Sequence changes in an antibody against LYR motif-containing protein 2

The target is LYR motif-containing protein 2 from Agaricomycetes: MQELTLKHFILKQRVINLYRQAARACRTIPDRQTRRETLSWIRIEFERNRYIHDTAVIEDKLATGIRELRRSLPGMDFTSSSTRR

The starting antibody Fv, numbered sequentially along each chain, is: VH: EVQLLESGGGLVQPGGSLRLSCAASGFTSPFYVMSWVRQAPGKGLEWVSSIEGDDGSTYYADSVKGRFTISRDNSKNTLYLQMNSLRAEDTAVYYCARDGSHSLFHFYGLDVWGQGTTVTVSS VL: QAVLTQPASLSASPGASASLTCTLRSGISVSQLGIYWYQQKPGSPPQYLLRYFNVYFKQQGSGVPSRFSGSKDASANAGILLISGLQSEDEADYYCMIYHGNKYVFGGGTKLTVL

The predicted pose of the binder on its target:
Amino acid sequence: MQELTLKHFILKQRVINLYRQAARACRTIPDRQTRRETLSWIRIEFERNRYIHDTAVIEDKLATGIRELRRSLPGMDFTSSSTRR
Amino acid sequence: EVQLLESGGGLVQPGGSLRLSCAASGFTSPFYVMSWVRQAPGKGLEWVSSIEGDDGSTYYADSVKGRFTISRDNSKNTLYLQMNSLRAEDTAVYYCARDGSHSLFHFYGLDVWGQGTTVTVSS
Amino acid sequence: QAVLTQPASLSASPGASASLTCTLRSGISVSQLGIYWYQQKPGSPPQYLLRYFNVYFKQQGSGVPSRFSGSKDASANAGILLISGLQSEDEADYYCMIYHGNKYVFGGGTKLTVL
């Protein structure tokens, strides 16, 4: 069992926050069945990676995951959500 | 540039053993699921074995379970397939392939393939 | 019963469209998983074309022309690879694949002939 560190904790919080953002973005999908299938698939992918302990692997997967979710889900654009006008 | 290069194929008699190697370059292979896929002459693709990039869990097709062992050497960025008790039906081109599913929310499937190495099991 | 079923061959004319099907066996729903597509030309390894889960989660392989696209036919429990504007270099074997039960499962492949 690997030793838990502050870096592990911070990275795990970032992964959880990314999942929460993706779940919120899925709520903008108009078709109920498509919304349900998409959220289920995102959760499965998140759970597949949940037990990774190598922080370099977590960082790489996190950076890649942010990029892919922004490309895939319309509600994921942080740049739009952070801009008020 | 991402590359996979298989080696170690050859002619072997039934019941023999052979070890295949796959040298990876341009990426850190322990971060990825790595797979062996084979193709018998004139036939389709058949998945053989995979090793997980995180916990090193291994998986095998029923046709090779108990005879084949997948492993890797992270210091050499190299994947192996130890093939024992070889049979005529194991004759194939063996491909090394990477699963691009190192993303938390993305899955590419087997996105990078080597050129293959030929294994012939014949008397 | 095979997990994935593909027709053995398909022919189409240059400039036309080809629709390649990949049917999942009963008990595995196409709506629950991504369908992956590969092209293989004689003497060469397979090449990744694309993945399709739904309109939000789909991905084109690097350098794969946009005339290749994926979709699903839920009533037939099938994944579909559509190739529009067929060119002679599209003549190849095409495989579908799914990840199911910790295994990669390939279809038997379809030989596409462009006449």
């Amino acid at each position: 069992m690997q030793e838990l560190t502050l870096k592990h904790f911070i990275l795990k919080q970032r992964v959880i926050n990314l999942y929460r953002q993706a779940a919120r973005a899925c709520r903008t999908i108009p078709d109920r069945q498509t919304r349900r299938e998409t959220l289920s698939w995102i959760r499965i992918e998140f759970e597949r990676n949940r037990y990774i302990h190598d922080t370099a692997v977590i960082e790489d997967k996190l950076a890649t995951g942010i990029r892919e979710l922004r490309r895939s889900l319309p509600g994921m654009d942080f740049t739009s959500s952070s801009t008020r006008r | 540039e991402v590359q996979l290069l298989e080696s170690g194929g050859g002619l072997v008699q039934p019941g023999g053993s052979l070890r295949l190697s796959c040298a990876a370059s341009g990426f850190t292979s322990p971060f990825y699921v790595m797979s062996w896929v084979r193709q018998a002459p004139g036939k389709g693709l058949e998945w053989v074995s995979s090793i997980e990039g995180d916990d090193g869990s291994t998986y095998y097709a029923d046709s090779v379970k108990g005879r084949f062992t997948i492993s890797r050497d992270n210091s050499k960025n190299t994947l192996y397939l130890q093939m024992n008790s070889l049979r005529a039906e194991d004759t194939a081109v063996y491909y090394c392939a990477r699963d691009g599913s190192h993303s938390l929310f993305h899955f590419y499937g087997l996105d990078v393939w080597g050129q293959g190495t030929t294994v012939t099991v014949s008397s | 019963q095979a997990v994935l079923t593909q027709p053995a061959s398909l022919s189409a004319s240059p400039g036309a469209s080809a629709s390649l099907t990949c049917t999942l066996r009963s008990g595995i729903s196409v709506s629950q998983l991504g369908i992956y597509w590969y092209q293989q030309k004689p003497g060469s390894p397979p090449q990744y074309l694309l993945r399709y889960f739904n309109v939000y989660f789909k991905q084109q392989g690097s350098g794969v022309p946009s005339r290749f696209s994926g979709s699903k036919d839920a009533s037939a429990n099938a994944g579909i690879l559509l190739i529009s504007g067929l060119q002679s270099e599209d003549e190849a074997d095409y495989y579908c694949m799914i990840y199911h039960g910790n295994k990669y499962v390939f279809g038997g492949g379809t030989k596409l002939t462009v006449l």

All structures and binding effects here are computed, and would need experiments to confirm them.

The first variant combines heavy G100L, heavy H102D and light K103N, and is predicted to weaken affinity greatly. No reliable binding pose emerges. Heavy His102 originally hydrogen-bonds to target Asp60, so an aspartate there may be repelled, though the other swaps could also contribute. The starting design remains the current lead.

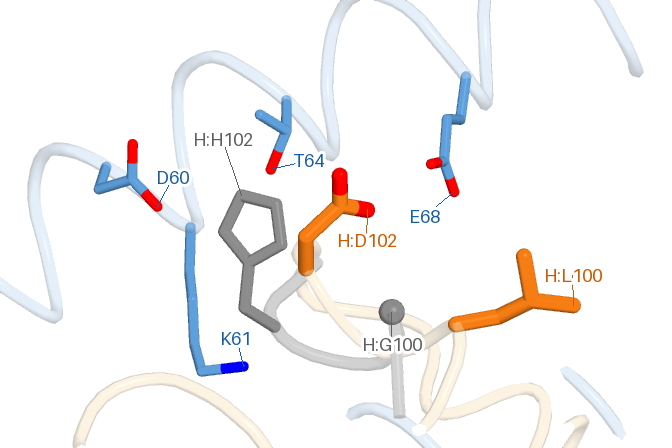
Heavy H102D and G100L near target Asp60 and Lys61, with old side chains gray, new ones orange and target residues blue. Each close-up shows one of several predicted models, with close polar atoms joined by dashes; a bond that most other predictions lack is treated as absent in the text.

My read on heavy L104Q, heavy F107N and light F53I is a probable loss in computed affinity. Heavy Gln104 makes backbone hydrogen bonds but gives up the leucine's contacts with target Val15 and Leu62, nonpolar neighbors that plausibly suit an amide poorly. Light Ile53 keeps target Trp41 but loses Glu37, and heavy position 107 stays marginal.

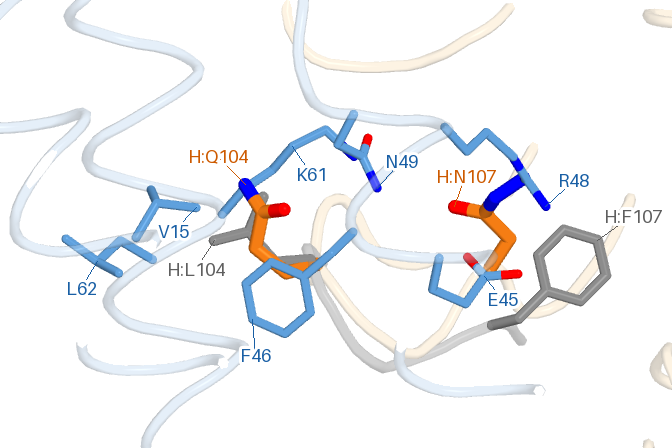
Heavy L104Q and F107N with target Val15, Arg48, Asn49 and Leu62.

For light F53Y and F57D, the short version is much worse predicted binding. Light Phe57 normally nestles among target Thr38, Trp41, Ile42, Leu69, Ser72 and Leu73. Burying a charge in that largely hydrophobic patch is probably costly, although the variant cannot be placed with confidence.

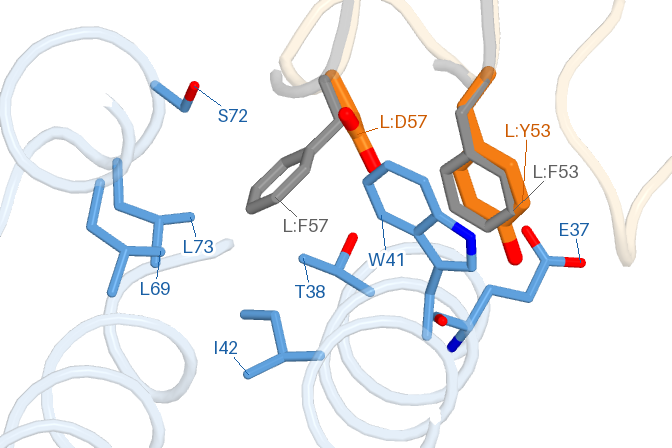
Light F57D and F53Y laid onto the lead's pose, beside target Glu37, Trp41, Ile42 and Leu69.

Heavy H102Q with light Y56W and Y99D sharply weakens modelled affinity. In the lead, heavy His102 bonds to target Asp60, light Tyr56 rests against target Ile29, Thr34 and Pro74, and light Tyr99 meets target Arg48. Without a dependable new pose, the cause stays open.

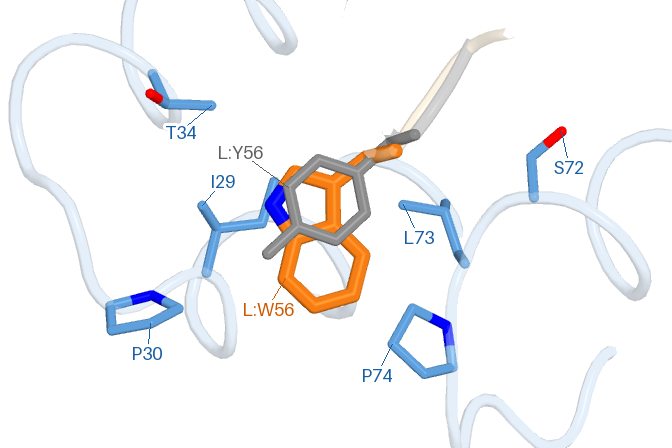
Light Y56W with target Ile29, Thr34 and Pro74.

I read heavy L104I and F105L as a probable gain in predicted affinity. Heavy Ile104 keeps the leucine's neighbors and adds target Phe46, plus backbone hydrogen bonds to Asn49 and Lys61. The smaller heavy Leu105 retains target Ile42, Phe46 and Leu69, trading Leu18, Tyr19 and Gly65 for Trp41. The reshaped hydrophobic pair may seat the loop better against the target's helices. This variant becomes the current lead.

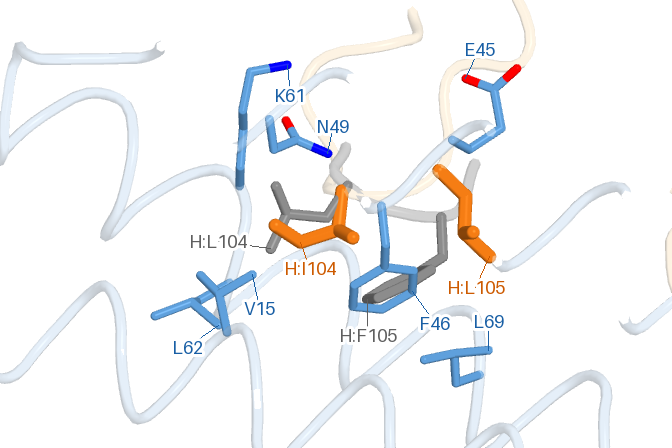
Heavy L104I and F105L among target Val15, Phe46, Leu62 and Leu69.

In short, heavy D54Y with light G34M and N102D is expected to bind better. Heavy Tyr54 reaches beyond target Ile52 to Val57. The light positions previously had no steady partners, but now light Met34 lies against target Trp41 and light Asp102 forms a salt bridge with target Arg48. Added packing and charge pairing could both help, and all three swaps carry forward.

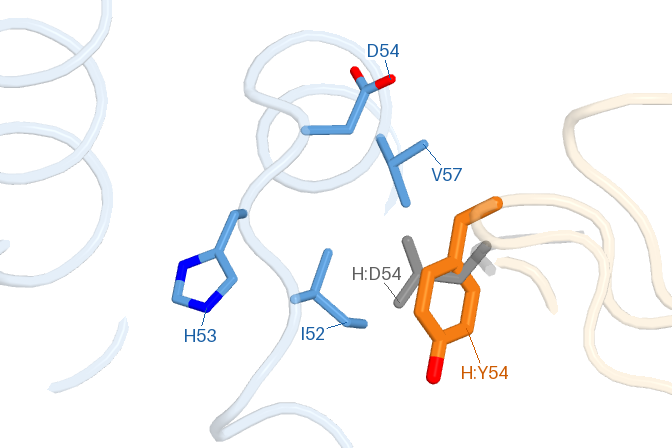
Heavy D54Y beside target Ile52 and Val57.

Heavy F31L with light N54Y and Y56R greatly weakens predicted affinity. Light Tyr54 loses the asparagine's hydrogen bond to target Thr38 and takes over Ile29 and Thr34, while light Arg56 only grazes the surface. Heavy Leu31 loses target Val57, and light Phe57 slips off target Leu69, suggesting a wider shift in fit.

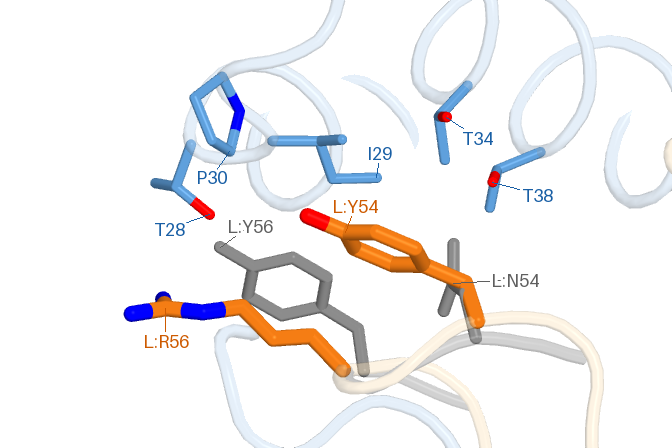
Light Y56R and N54Y near target Ile29, Thr34 and Thr38, with the old binder laid onto the new pose.

My read on heavy S103W and light Y56I is probably a loss in modelled affinity. Heavy Trp103 leans on target Lys61 but lacks the serine's backbone hydrogen bond to it and its contact with target Thr64. Light Ile56 exchanges target Pro74 for Thr38 and Leu73. Heavy Leu105 also loses target Ile42, so the bulky tryptophan may be displacing its loop.

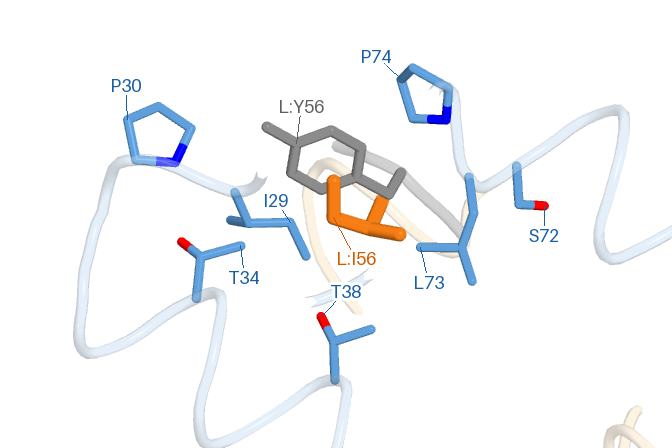
Light Y56I with target Ile29, Thr38, Leu73 and Pro74.

The short version for heavy I104S and light D102Q is far worse expected binding. Heavy Ser104 seems too small and polar to replace isoleucine against target Val15, Phe46 and Leu62, and the backbone hydrogen bonds vanish too. Neutral light Gln102 forfeits the salt bridge to target Arg48.

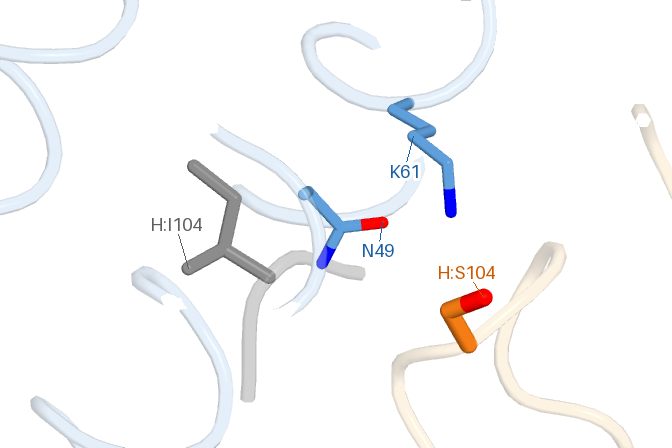
Heavy I104S near target Asn49 and Lys61, with the old binder laid onto the new pose.

Heavy Y54D, heavy I104L and light M34G, all returns to starting residues, weaken computed affinity. Heavy Asp54 loses target Val57, and light Gly34 has no side chain to offer target Trp41. Heavy Leu104 preserves the isoleucine's contacts, backbone bonds included, which points tentatively to the other two swaps.

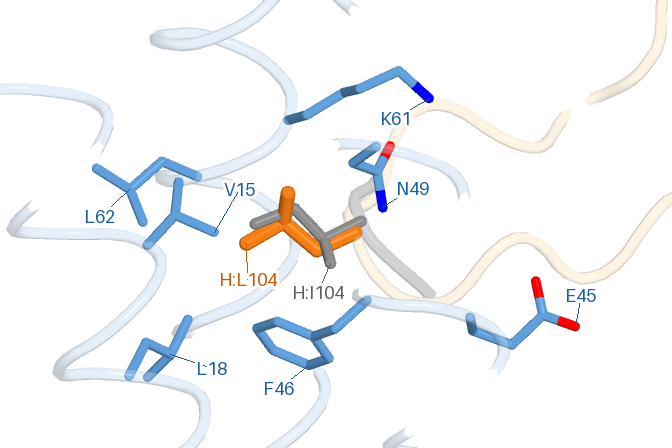
Heavy I104L among target Val15, Phe46, Asn49 and Lys61.

I read heavy Y108H with light F53Y and F57L as a probable drop in predicted affinity. Light Leu57 holds target Thr38 and Trp41 but no longer reaches Ile42, Leu69, Ser72 or Leu73. A new hydrogen bond from light Tyr53 to the backbone of target Glu37 apparently cannot compensate. Heavy position 108 is peripheral before and after.

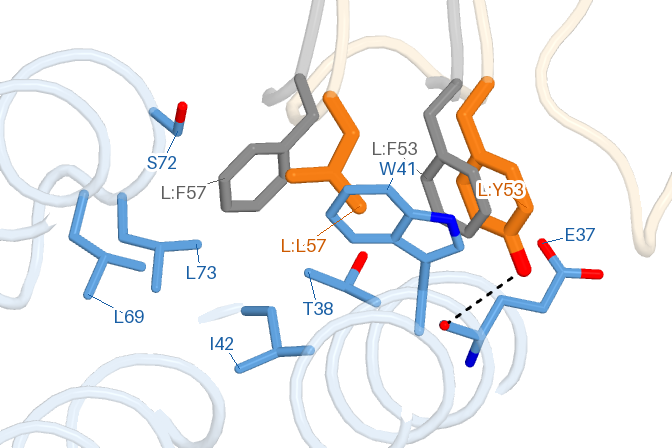
Light F57L and F53Y with target Glu37, Trp41, Leu69 and Leu73.

Put briefly, heavy I104W, heavy H106N and light F57K give much worse modelled binding. Light Lys57 loses nearly all the phenylalanine's packing, consistent with a patch that disfavors charge. Heavy Asn106 leaves target Glu45 for Glu68. Heavy Trp104 still touches target Val15, Phe46 and Leu62, but lacks the isoleucine's backbone hydrogen bonds, perhaps because of its bulk.

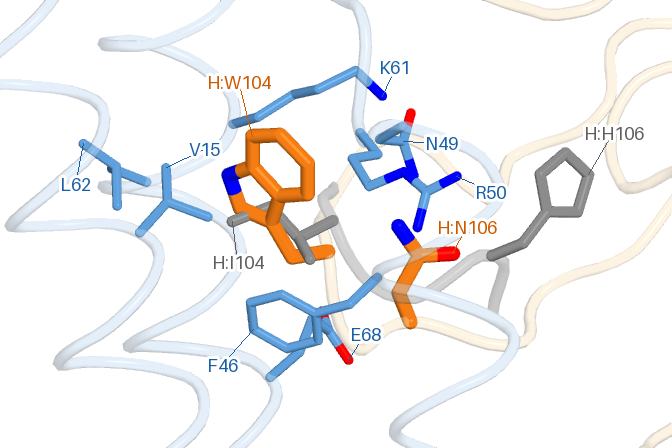
Heavy I104W and H106N with target Val15, Phe46, Lys61 and Glu68.

Heavy L105K with light N54R is predicted to weaken affinity severely. No trustworthy pose results, so only the old contacts offer clues. Lysine would bring charge to where heavy Leu105 meets target Ile42, Phe46 and Leu69, and arginine may be too long to reproduce the hydrogen bond from light Asn54 to target Thr38.

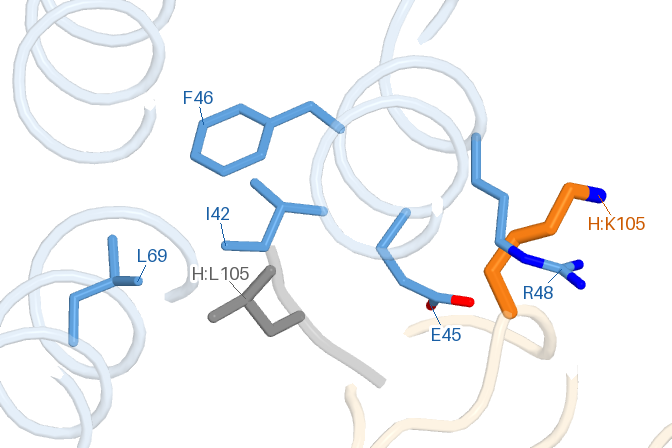
Heavy L105K laid onto the lead's pose, near target Ile42, Phe46 and Leu69.

My read on heavy H102S and light Y99G is a large loss in computed affinity. Heavy Ser102 makes a backbone hydrogen bond to target Lys61 but loses the histidine's bond to target Asp60, probably for lack of reach. Light Gly99 removes the ring that lay against target Arg48. Either loss could matter.

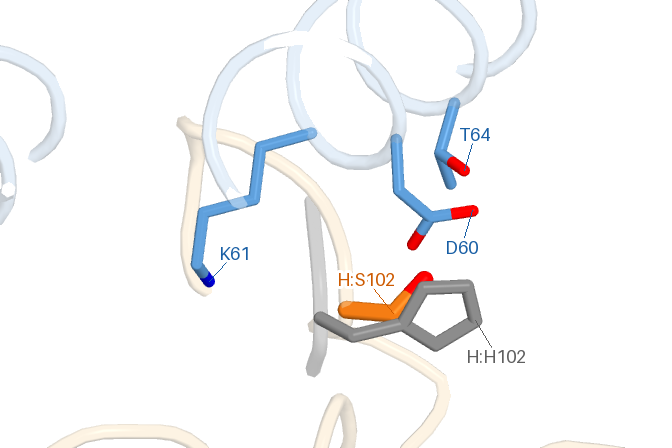
Heavy H102S beside target Asp60, Lys61 and Thr64.

For heavy Y54G, heavy H106F and light S31G, the short version is likely no change in predicted binding. Heavy Gly54 gives up packing with target Ile52 and Val57, heavy Phe106 moves from target Glu45 to Trp41, and light position 31 still just brushes target Glu37. The effects may cancel or may each be small. The current lead stays.

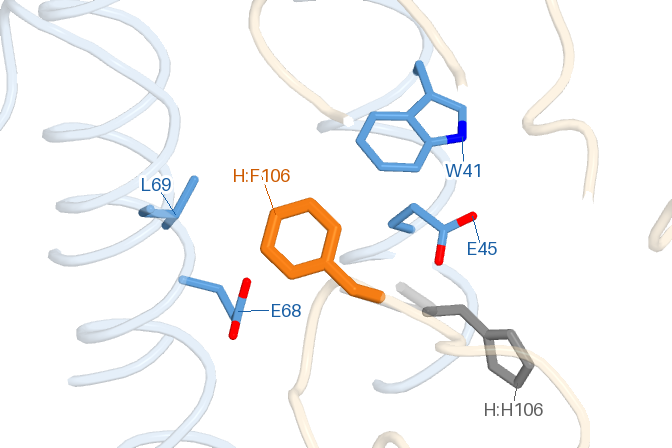
Heavy H106F with target Trp41 and Glu45.

Light Q32K with F53R improves predicted affinity. Light Arg53 keeps the phenylalanine's contact with target Trp41 and turns simple packing against Glu37 into a salt bridge. Arginine plausibly suits this spot because it can lie along a ring while pairing with an acid. Light Lys32 only skims target Glu37, though its charge may help. Both swaps join the current lead.

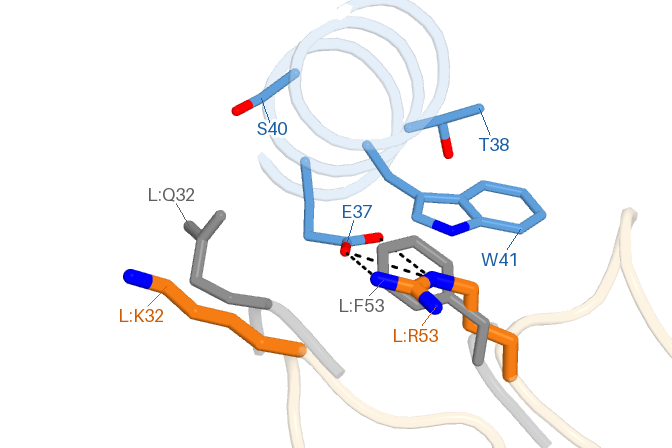
Light F53R and Q32K beside target Glu37 and Trp41.

I read light K32R and F57L as a large loss in modelled affinity. Light Arg32 has no steady partner, and light Leu57 again loses target Ile42, Leu69, Ser72 and Leu73. The repeated pattern suggests that this patch needs the breadth of an aromatic ring as well as a nonpolar side chain.

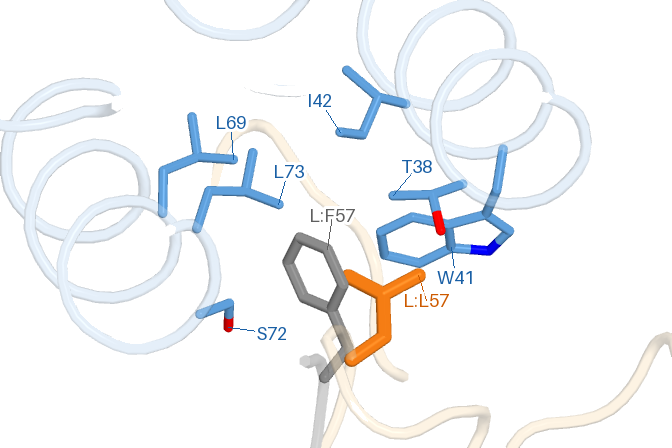
Light F57L among target Trp41, Ile42, Leu69 and Leu73.

The best design carries heavy D54Y, L104I and F105L with light Q32K, G34M, F53R and N102D. Its interface is confidently modelled, and it is predicted to bind far better than the start.

Its sequence is: VH: EVQLLESGGGLVQPGGSLRLSCAASGFTSPFYVMSWVRQAPGKGLEWVSSIEGYDGSTYYADSVKGRFTISRDNSKNTLYLQMNSLRAEDTAVYYCARDGSHSILHFYGLDVWGQGTTVTVSS VL: QAVLTQPASLSASPGASASLTCTLRSGISVSKLMIYWYQQKPGSPPQYLLRYRNVYFKQQGSGVPSRFSGSKDASANAGILLISGLQSEDEADYYCMIYHGDKYVFGGGTKLTVL

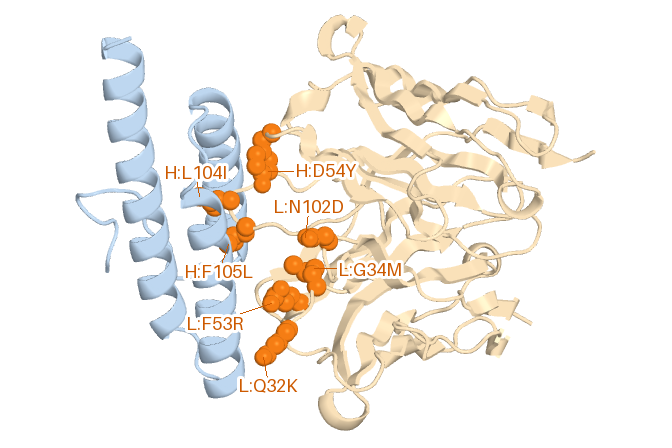
The whole final complex, with the target pale blue, the antibody pale orange and side chains that differ from the start as orange spheres.

Against this target, the predictions favor hydrophobic anchors on both chains, although swaps always came in groups and each residue's role is an inference. Medium-sized nonpolar side chains, heavy Ile104 and Leu105, suit the surface around target Val15, Ile42, Phe46 and Leu69. Light Phe57 supplies a ring that spans target Trp41, Ile42, Leu69 and Leu73. Light Met34 and heavy Tyr54 add packing, though the tyrosine may be dispensable.

Around these anchors, the predictions favor matched polar partners: heavy His102 for target Asp60, light Asn54 for target Thr38 and positively charged light Arg53 for target Glu37. They also favor keeping heavy Ser103 small and light Tyr56 against target Ile29 and Pro74. Light Asp102 is less certain, since its salt bridge is absent from the final model, where heavy Tyr108 bonds to target Arg48. They disfavor charge at heavy 105 or light 57, a smaller side chain at light 57, polar or very bulky residues at heavy 104, and swaps that sacrifice the hydrogen bonds to target Asp60 and Thr38.